Scientist: What is the starting design, and how does it sit on its target?

Colleague: It is a nanobody against a thioesterase domain-containing protein. Structures and binding outcomes here all come from computation, not measurement.

Scientist: Here is the target: MSPSETAPPDPAALLAAMPFAARLGVELHEAAPDRTVGSLPWSPEACTAGGVLHGGALMALADSVGAVCAYLNLPQGARTSTVESKTNFLRPVTSGRVHATARPLHVGGTLVVVQTDLRDDKDRLVGQTTQTQIVLAARSGAAG

And the starting nanobody, numbered sequentially like the target: EVQLVESGGGLVQAGGSLRLSCVASGITIEDLIVAWYRQPPGNERDWVATIGVGYTFYADSVKGRFTVSRDNAKNTLYLQMNSLEPEDTATYYCWDFYDKIWGQGTLVTVSS

A model of the two together, with the target as the first chain:
């Protein structure tokens, strides 16, 4: 056994903890406390009327990538839930993929605030989400 | 202290089956999200399967052959491995999502 092999799991494993994000088709590409990156393809099934990617799909992408970012900033054994999330939708997406990059704005004992930029394949800002995550203490029997 | 201990590894012929156990102590498994990983000799750890509350996910390479489950009374998670292939040879680990801890691993060797 090699102790040096205890690095955090790859992004695919973190996605597997979030069944809705996985079902929606979210992919995670990077997962670090200061930067978490994911993406979601445009698809006809994910559109609103007129072939534009649904705002709810963008929100789900941002929520998922932002939650991973928050999770990576939690004390060991702690959990998190979303208290508030706000998305500004700045440009329609009609093809390709949307790329989400999440970074913490604040990491405290009670709250983690994460900002996620949403960009299209031409690197244009299509939306931006800020979400507040509450830090929930480890459950009874979890902490040493 | 929270600990995970894997067991049940061994040598098995191709086509055979093996059940691995991951026993938790210091934490109740009922609400855990636990992933199984494997590390083939000389390679990086690969994700195998995840069990959460009310759901499971599997890597494409093991779908239909491997099944994860939990037994709350024994505080134990299981990885049932069927139709084993030599490519399944690896040290198998369980990983606790919330505590971010690994078990020590159990070696599975599949011979042709």
């Amino acid at each position: 056994m090699s102790p040096s092999e205890t690095a955090p799991p790859d992004p695919a494993a973190l996605l597997a903890a979030m069944p809705f994000a996985a079902r929606l088709g979210v992919e995670l590409h990077e997962a670090a406390p200061d930067r978490t990156v994911g993406s979601l393809p445009w698809s006809p099934e994910a559109c609103t009327a007129g072939g534009v990617l649904h705002g709810g799909a963008l929100m789900a992408l941002a929520d998922s990538v932002g939650a991973v970012c928050a999770y990576l900033n939690l004390p060991q054994g702690a959990r998190t839930s979303t208290v508030e999330s706000k998305t500004n939708f700045l440009r329609p997406v009609t093809s390709g993929r949307v790329h989400a990059t999440a970074r913490p704005l604040h990491v405290g004992g009670t709250l983690v605030v994460v900002q996620t930029d949403l960009r299209d394949d031409k690197d244009r800002l299509v939306g931006q989400t800020t979400q507040t995550q509450i830090v929930l203490a480890a459950r009874s029997g979890a902490a040493g | 202290e929270v600990q995970l201990v894997e067991s049940g590894g061994g040598l098995v012929q191709a086509g055979g089956s093996l059940r691995l156990s991951c026993v938790a102590s210091g934490i109740t498994i009922e609400d855990l999200i636990v992933a199984w990983y494997r590390q083939p000799p000389g390679n990086e750890r690969d994700w195998v399967a995840t069990i959460g509350v009310g759901y499971t996910f599997y890597a494409d390479s093991v779908k239909g052959r491997f099944t994860v489950s939990r037994d709350n009374a024994k505080n134990t998670l299981y990885l049932q491995m069927n139709s084993l292939e030599p490519e399944d040879t690896a040290t198998y680990y369980c990983w606790d999502f919330y505590d971010k801890i690994w078990g020590q691993g159990t070696l599975v060797t599949v011979s042709s």

Colleague: The binder's Ile33, Tyr37, Trp47, Thr50, Tyr55 and Phe57 cover an alanine-rich target surface between Pro9 and Ala22. In CDR3, Trp95 rests on target Pro9, Phe97 on Leu14, Ala17 and Tyr71, and residues 98 to 100 hydrogen-bond to Gly77, Gln76 and Tyr71. In CDR1, Asp31 forms a salt bridge with target Arg139.

Scientist: What happens with W95V, Y98L and K100Y in CDR3?

Colleague: The variant ranks far worse, with no reliable pose. It replaces the binder side chains lying against target Pro9, Arg79 and Tyr71 all at once, so any could be responsible. The start remains the incumbent, our best so far.

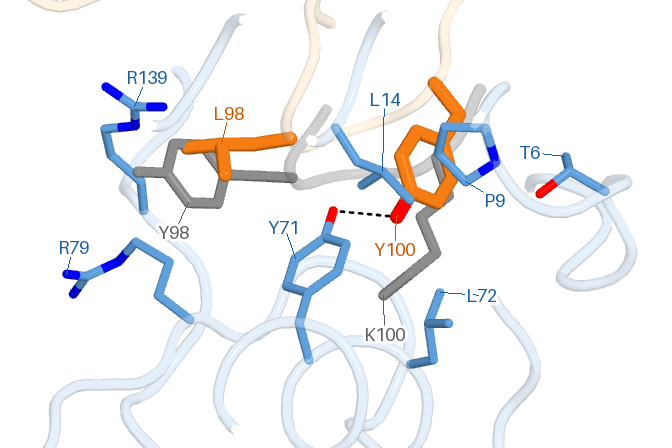
K100Y and Y98L near target Tyr71 and Arg79, with old side chains gray, new ones orange and target residues blue. Dashes in these pictures mark polar contacts in a single prediction; only those that persist from model to model count as bonds in the text.

Scientist: And G26D and L32F in CDR1, with Y98Q?

Colleague: Predicted binding is greatly reduced, and the placement is uncertain. Binder Gly26 and Leu32 only graze the target, whereas Tyr98 lies against its Arg79. Glutamine lacks a flat ring to support that arginine, which may matter.

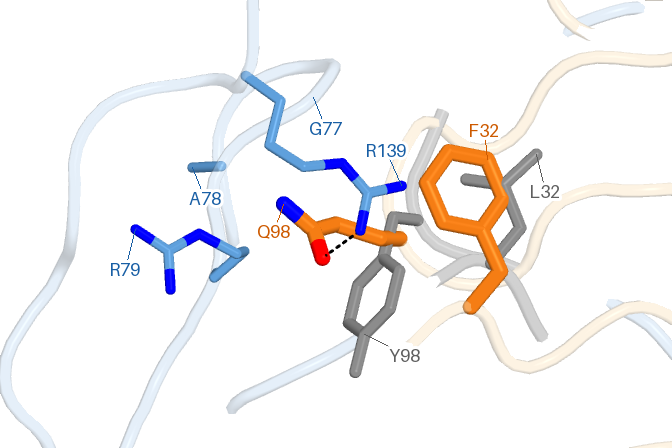
Y98Q and L32F near target Gly77, Arg79 and Arg139.

Scientist: How about L32I, Y55E and W95Y?

Colleague: That is a far poorer predicted binder, without a dependable pose. In CDR2, Tyr55 covers target Ala17 and Pro19 and hydrogen-bonds to the Ala17 backbone. Glutamate would bring charge to that nonpolar patch, though the other swaps may contribute.

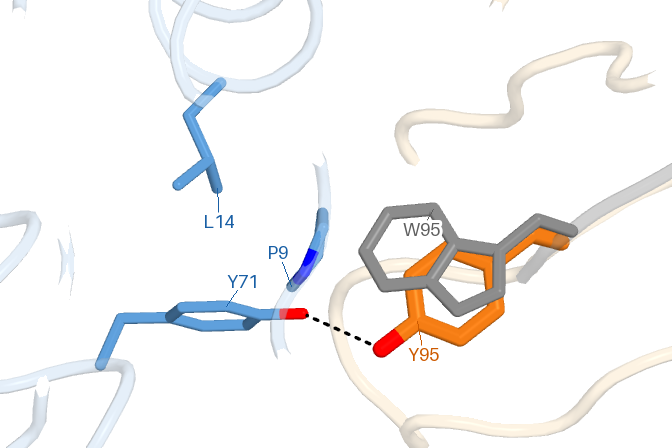
W95Y near target Pro9, Leu14 and Tyr71.

Scientist: What do L32M, K100Y and I101M give?

Colleague: A variant that ranks far worse and cannot be placed confidently. Of the original residues, only Lys100 has substantial contacts, lying along target Tyr71 and bonding to its backbone. A rigid ring may be unable to copy that flexible reach.

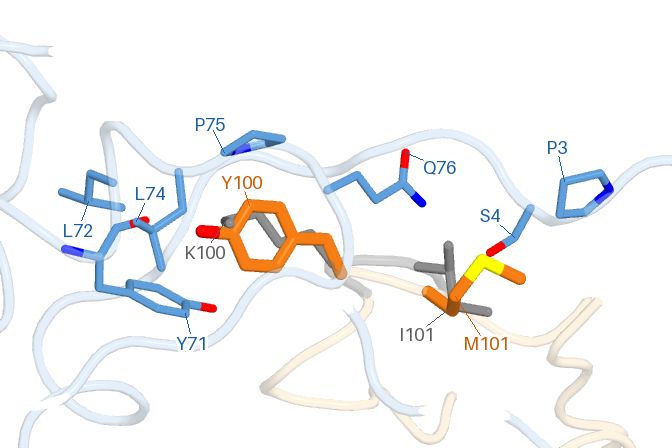
K100Y and I101M near target Tyr71 and Gln76.

Scientist: Suppose we pair Y55N with Y98H?

Colleague: Predicted affinity decreases sharply, and no convincing pose emerges. Both replacements are smaller and more polar than tyrosine, so they probably cover target Ala17, Pro19 and Arg79 less well. The start still stands.

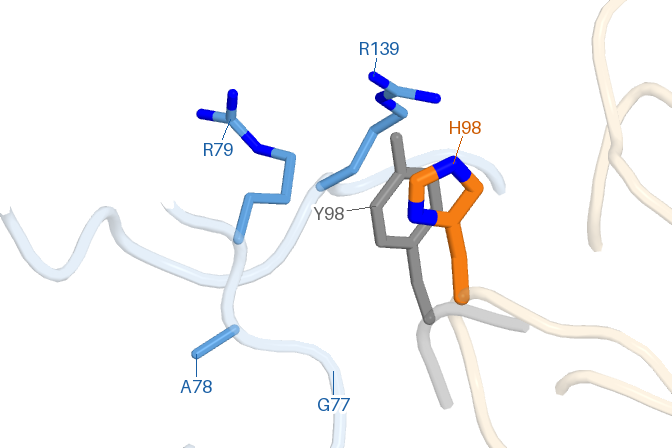
Y98H near target Gly77, Ala78 and Arg79.

Scientist: What about T50V alone, in CDR2?

Colleague: It ranks better and becomes the incumbent. Thr50 touches target Ala16, while valine reaches Ala17 too. Exchanging a hydroxyl for a methyl preserves the shape and plausibly suits these alanines. Nearby, binder Phe97 gains target Pro9 and Ala13, which Tyr37 loses, and gives up its packing on Tyr71.

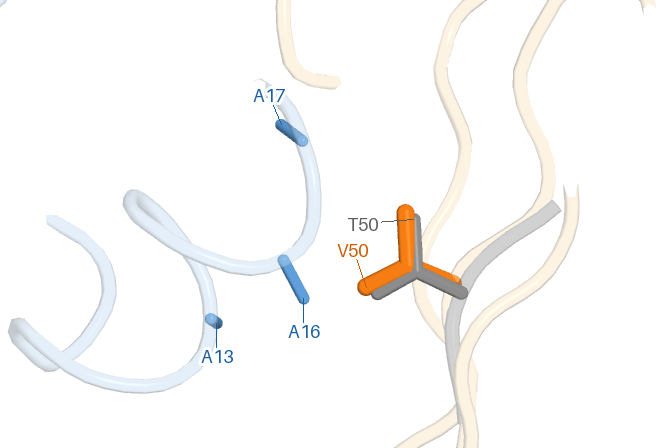
T50V beside target Ala13, Ala16 and Ala17.

Scientist: On that background, T28Y, F57M and D99N?

Colleague: Predicted binding is improved, and all three carry forward. In CDR1, Thr28 only skims the target's tail, but Tyr28 lies against Ala142 and Ala143 and bonds to the Ala142 backbone. Binder Gly26 and Tyr37 gain hydrogen bonds to target Ala143 and Asp10. Met57 keeps only Ala16, losing Pro19 and Ala22, and Asn99 retains the backbone bond to Gln76. The tail contacts may explain the gain, but no swap is isolated.

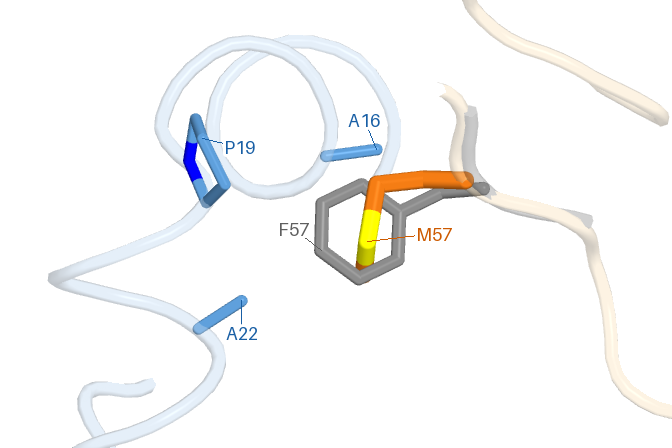
F57M near target Ala16, Pro19 and Ala22.

Scientist: How do L32V, V50L and Y98L fare?

Colleague: The variant is predicted to bind far worse, with no trustworthy pose. Leucine may crowd target Ala16 and Ala17 where Val50 fits, and the ring against Arg79 is removed again. Binder Leu32 hardly meets the target, so contacts say little about its part.

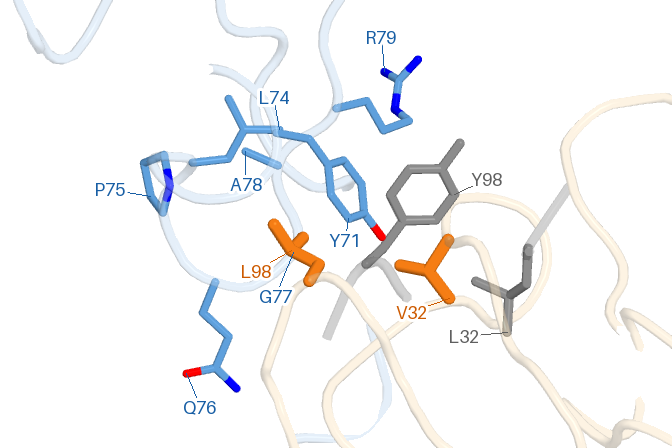
Y98L and L32V near target Tyr71, Gly77 and Arg79.

Scientist: And Y28S with Y98F?

Colleague: Predicted binding is essentially unchanged, so the incumbent stays. Phe98 keeps both the backbone bond to target Gly77 and the contact with Arg79, suggesting the hydroxyl is dispensable. Ser28 loses most tail contact and Gly26 its hydrogen bond, while Tyr37 regains target Ala13. The tail may matter less than it seemed, or the effects may offset.

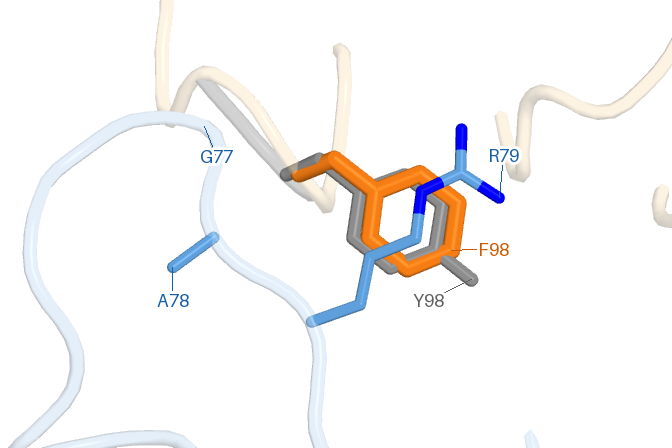
Y98F beside target Gly77, Ala78 and Arg79.

Scientist: What comes of G26L and W95I?

Colleague: This is a better predicted binder, and the new incumbent. Yet Leu26 loses glycine's bond to target Ala143 and only brushes the tail, while Ile95 gives up Pro9 and just grazes Ala7. Elsewhere, binder Arg45 gains a salt bridge with target Glu5, Tyr37 regains Ala13, Tyr28 shifts toward Gly141, and Lys100 loses its bond to Tyr71. Perhaps less bulk at 95 lets the target's N-terminal stretch settle against the framework.

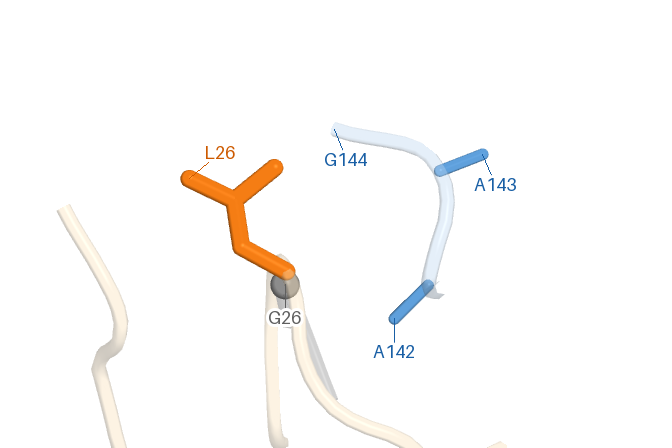
G26L near target Ala142, Ala143 and Gly144.

Scientist: What if we exchange isomers, L26I and I27L?

Colleague: That ranks worse and is dropped. Both binder positions meet the target's tail only faintly, before and after. The contacts don't explain the decline.

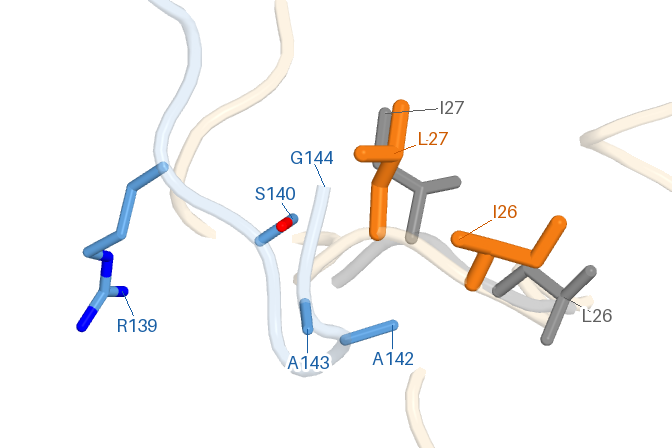
L26I and I27L near target Arg139, Ser140 and Ala142.

Scientist: Then Y28F, F97Y and N99I?

Colleague: Predicted affinity decreases steeply, and the pose is unreliable. The incumbent's Phe97 nestles among target Pro9, Ala13, Leu14 and Ala17, where an added hydroxyl might find no partner. The other swaps could also disturb the bonds from Tyr28 to target Gly141 and from Asn99 to Gln76.

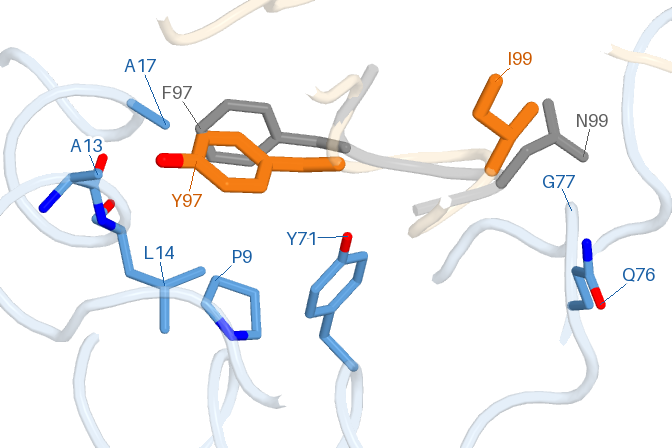
F97Y and N99I near target Pro9, Leu14, Tyr71 and Gln76.

Scientist: How does F97E do alongside I101F?

Colleague: It ranks far worse, with no credible placement. Burying glutamate in Phe97's hydrophobic niche would likely be costly. Phe101 also adds bulk where isoleucine skirts target Ser4 to Thr6, so the cause is unresolved.

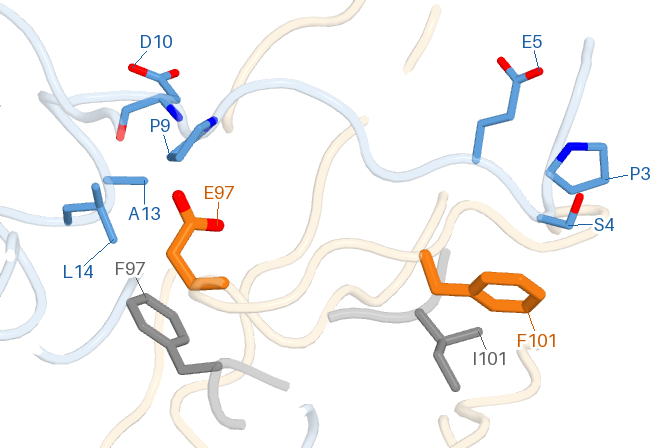
F97E and I101F near target Glu5, Pro9, Ala13 and Leu14.

Scientist: What about L26F, Y28R and I95W?

Colleague: Predicted binding is reduced. Phe26 has no lasting contact, and Arg28 leaves the tail's end, only grazing the like-charged target Arg139. Trp95 recovers Pro9 and Lys100 bonds to target Tyr71 and Leu74, but the Arg45 salt bridge and Lys100's backbone bond to target Ala7 disappear. That fits tryptophan displacing the N-terminal stretch, without proving it.

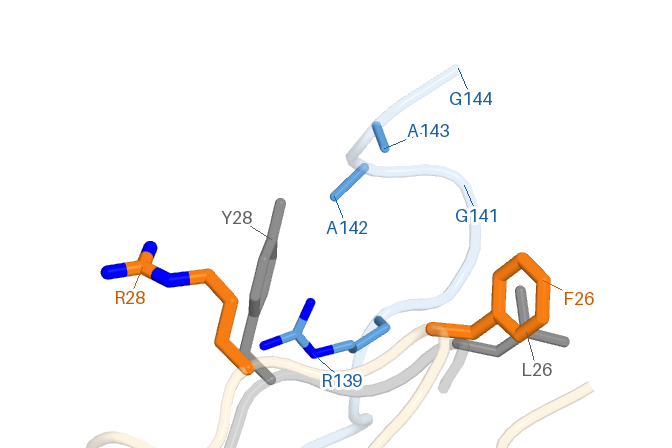
Y28R and L26F near target Arg139, Gly141 and Ala142.

Scientist: And Y28E, Y55V and F97Y?

Colleague: That variant is predicted to bind far worse, and its position is in doubt. It removes the binder rings covering target Gly141 and Pro19 and again puts a hydroxyl near Leu14. Any of these could hurt.

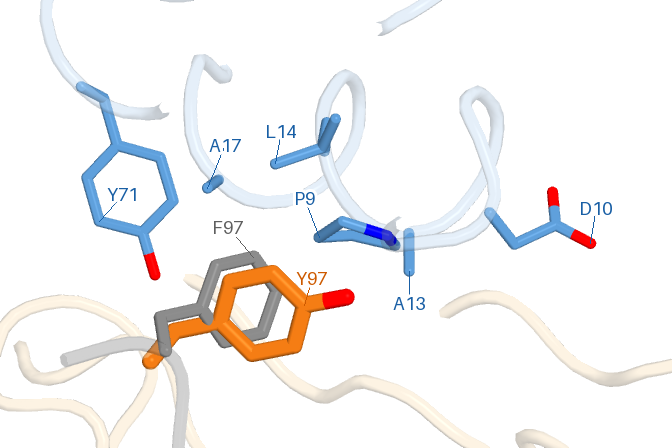
F97Y among target Pro9, Ala13, Leu14 and Ala17.

Scientist: What does V50F with Y55K do?

Colleague: It makes a much poorer predicted binder, lacking a settled pose. Both binder positions face target Ala17. Phenylalanine may be too large for valine's space, while lysine puts a flexible, charged chain in place of the ring on Pro19.

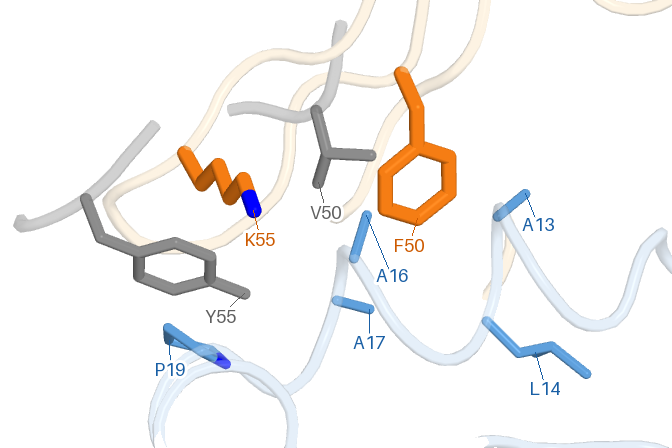
V50F and Y55K near target Ala16, Ala17 and Pro19.

Scientist: How about Y28F, I95V and I101M?

Colleague: It ranks far worse, with no reliable pose. Phe28 lacks tyrosine's hydroxyl, but serine there loses most tail contact with no net cost in its variant. Binder Ile95 and Ile101 touch the target only lightly, so contacts don't account for so large a drop.

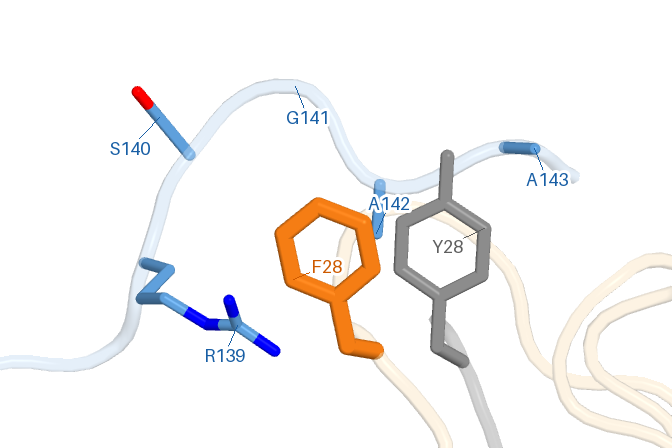
Y28F near target Arg139, Gly141 and Ala142.

Scientist: Which design comes out best overall?

Colleague: The one carrying G26L, T28Y, T50V, F57M, W95I and D99N. It ranks far better than the start, with a confidently predicted interface.

Its sequence is: EVQLVESGGGLVQAGGSLRLSCVASLIYIEDLIVAWYRQPPGNERDWVAVIGVGYTMYADSVKGRFTVSRDNAKNTLYLQMNSLEPEDTATYYCIDFYNKIWGQGTLVTVSS

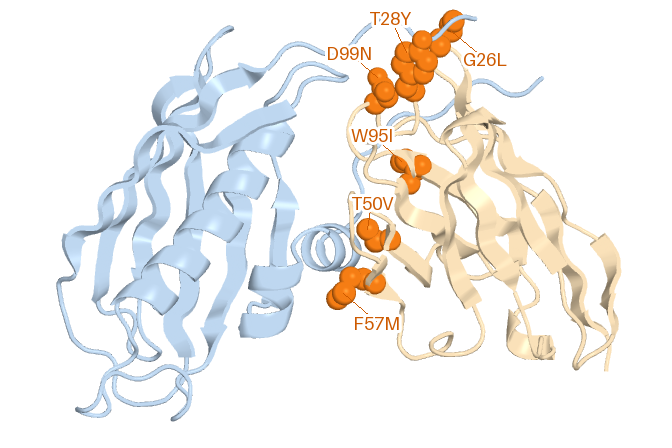
The whole final complex, with the target pale blue, the binder pale orange and side chains that differ from the start as orange spheres.

Scientist: So what does this target want from a binder?

Colleague: The predictions favor close nonpolar cover of the target's surface from Ala12 to Pro19, supplied by binder Trp47, Val50, Tyr55, Met57 and Phe97. Valine at 50 is the only gain traced to a single swap. Position 98 appears to want tyrosine or phenylalanine against target Arg79.

Around that core, the best design has salt bridges from binder Asp31 to target Arg139 and from Arg45 to Glu5. Binder Tyr37, Lys100 and Trp102 hold the target's N-terminal stretch, residues 98 and 99 make backbone bonds to Gly77 and Gln76, and Tyr28 meets the tail. Isoleucine at 95 accompanies improvement, but smaller is not automatically better, since both valine variants rank far worse.

The predictions disfavor extra bulk at 50, polar groups at 97, replacing Tyr55, and leucine, glutamine or histidine at 98. Variants altering Leu32, Lys100 or Ile101 also rank far worse. All these cautions come from combined swaps, so each remains an inference.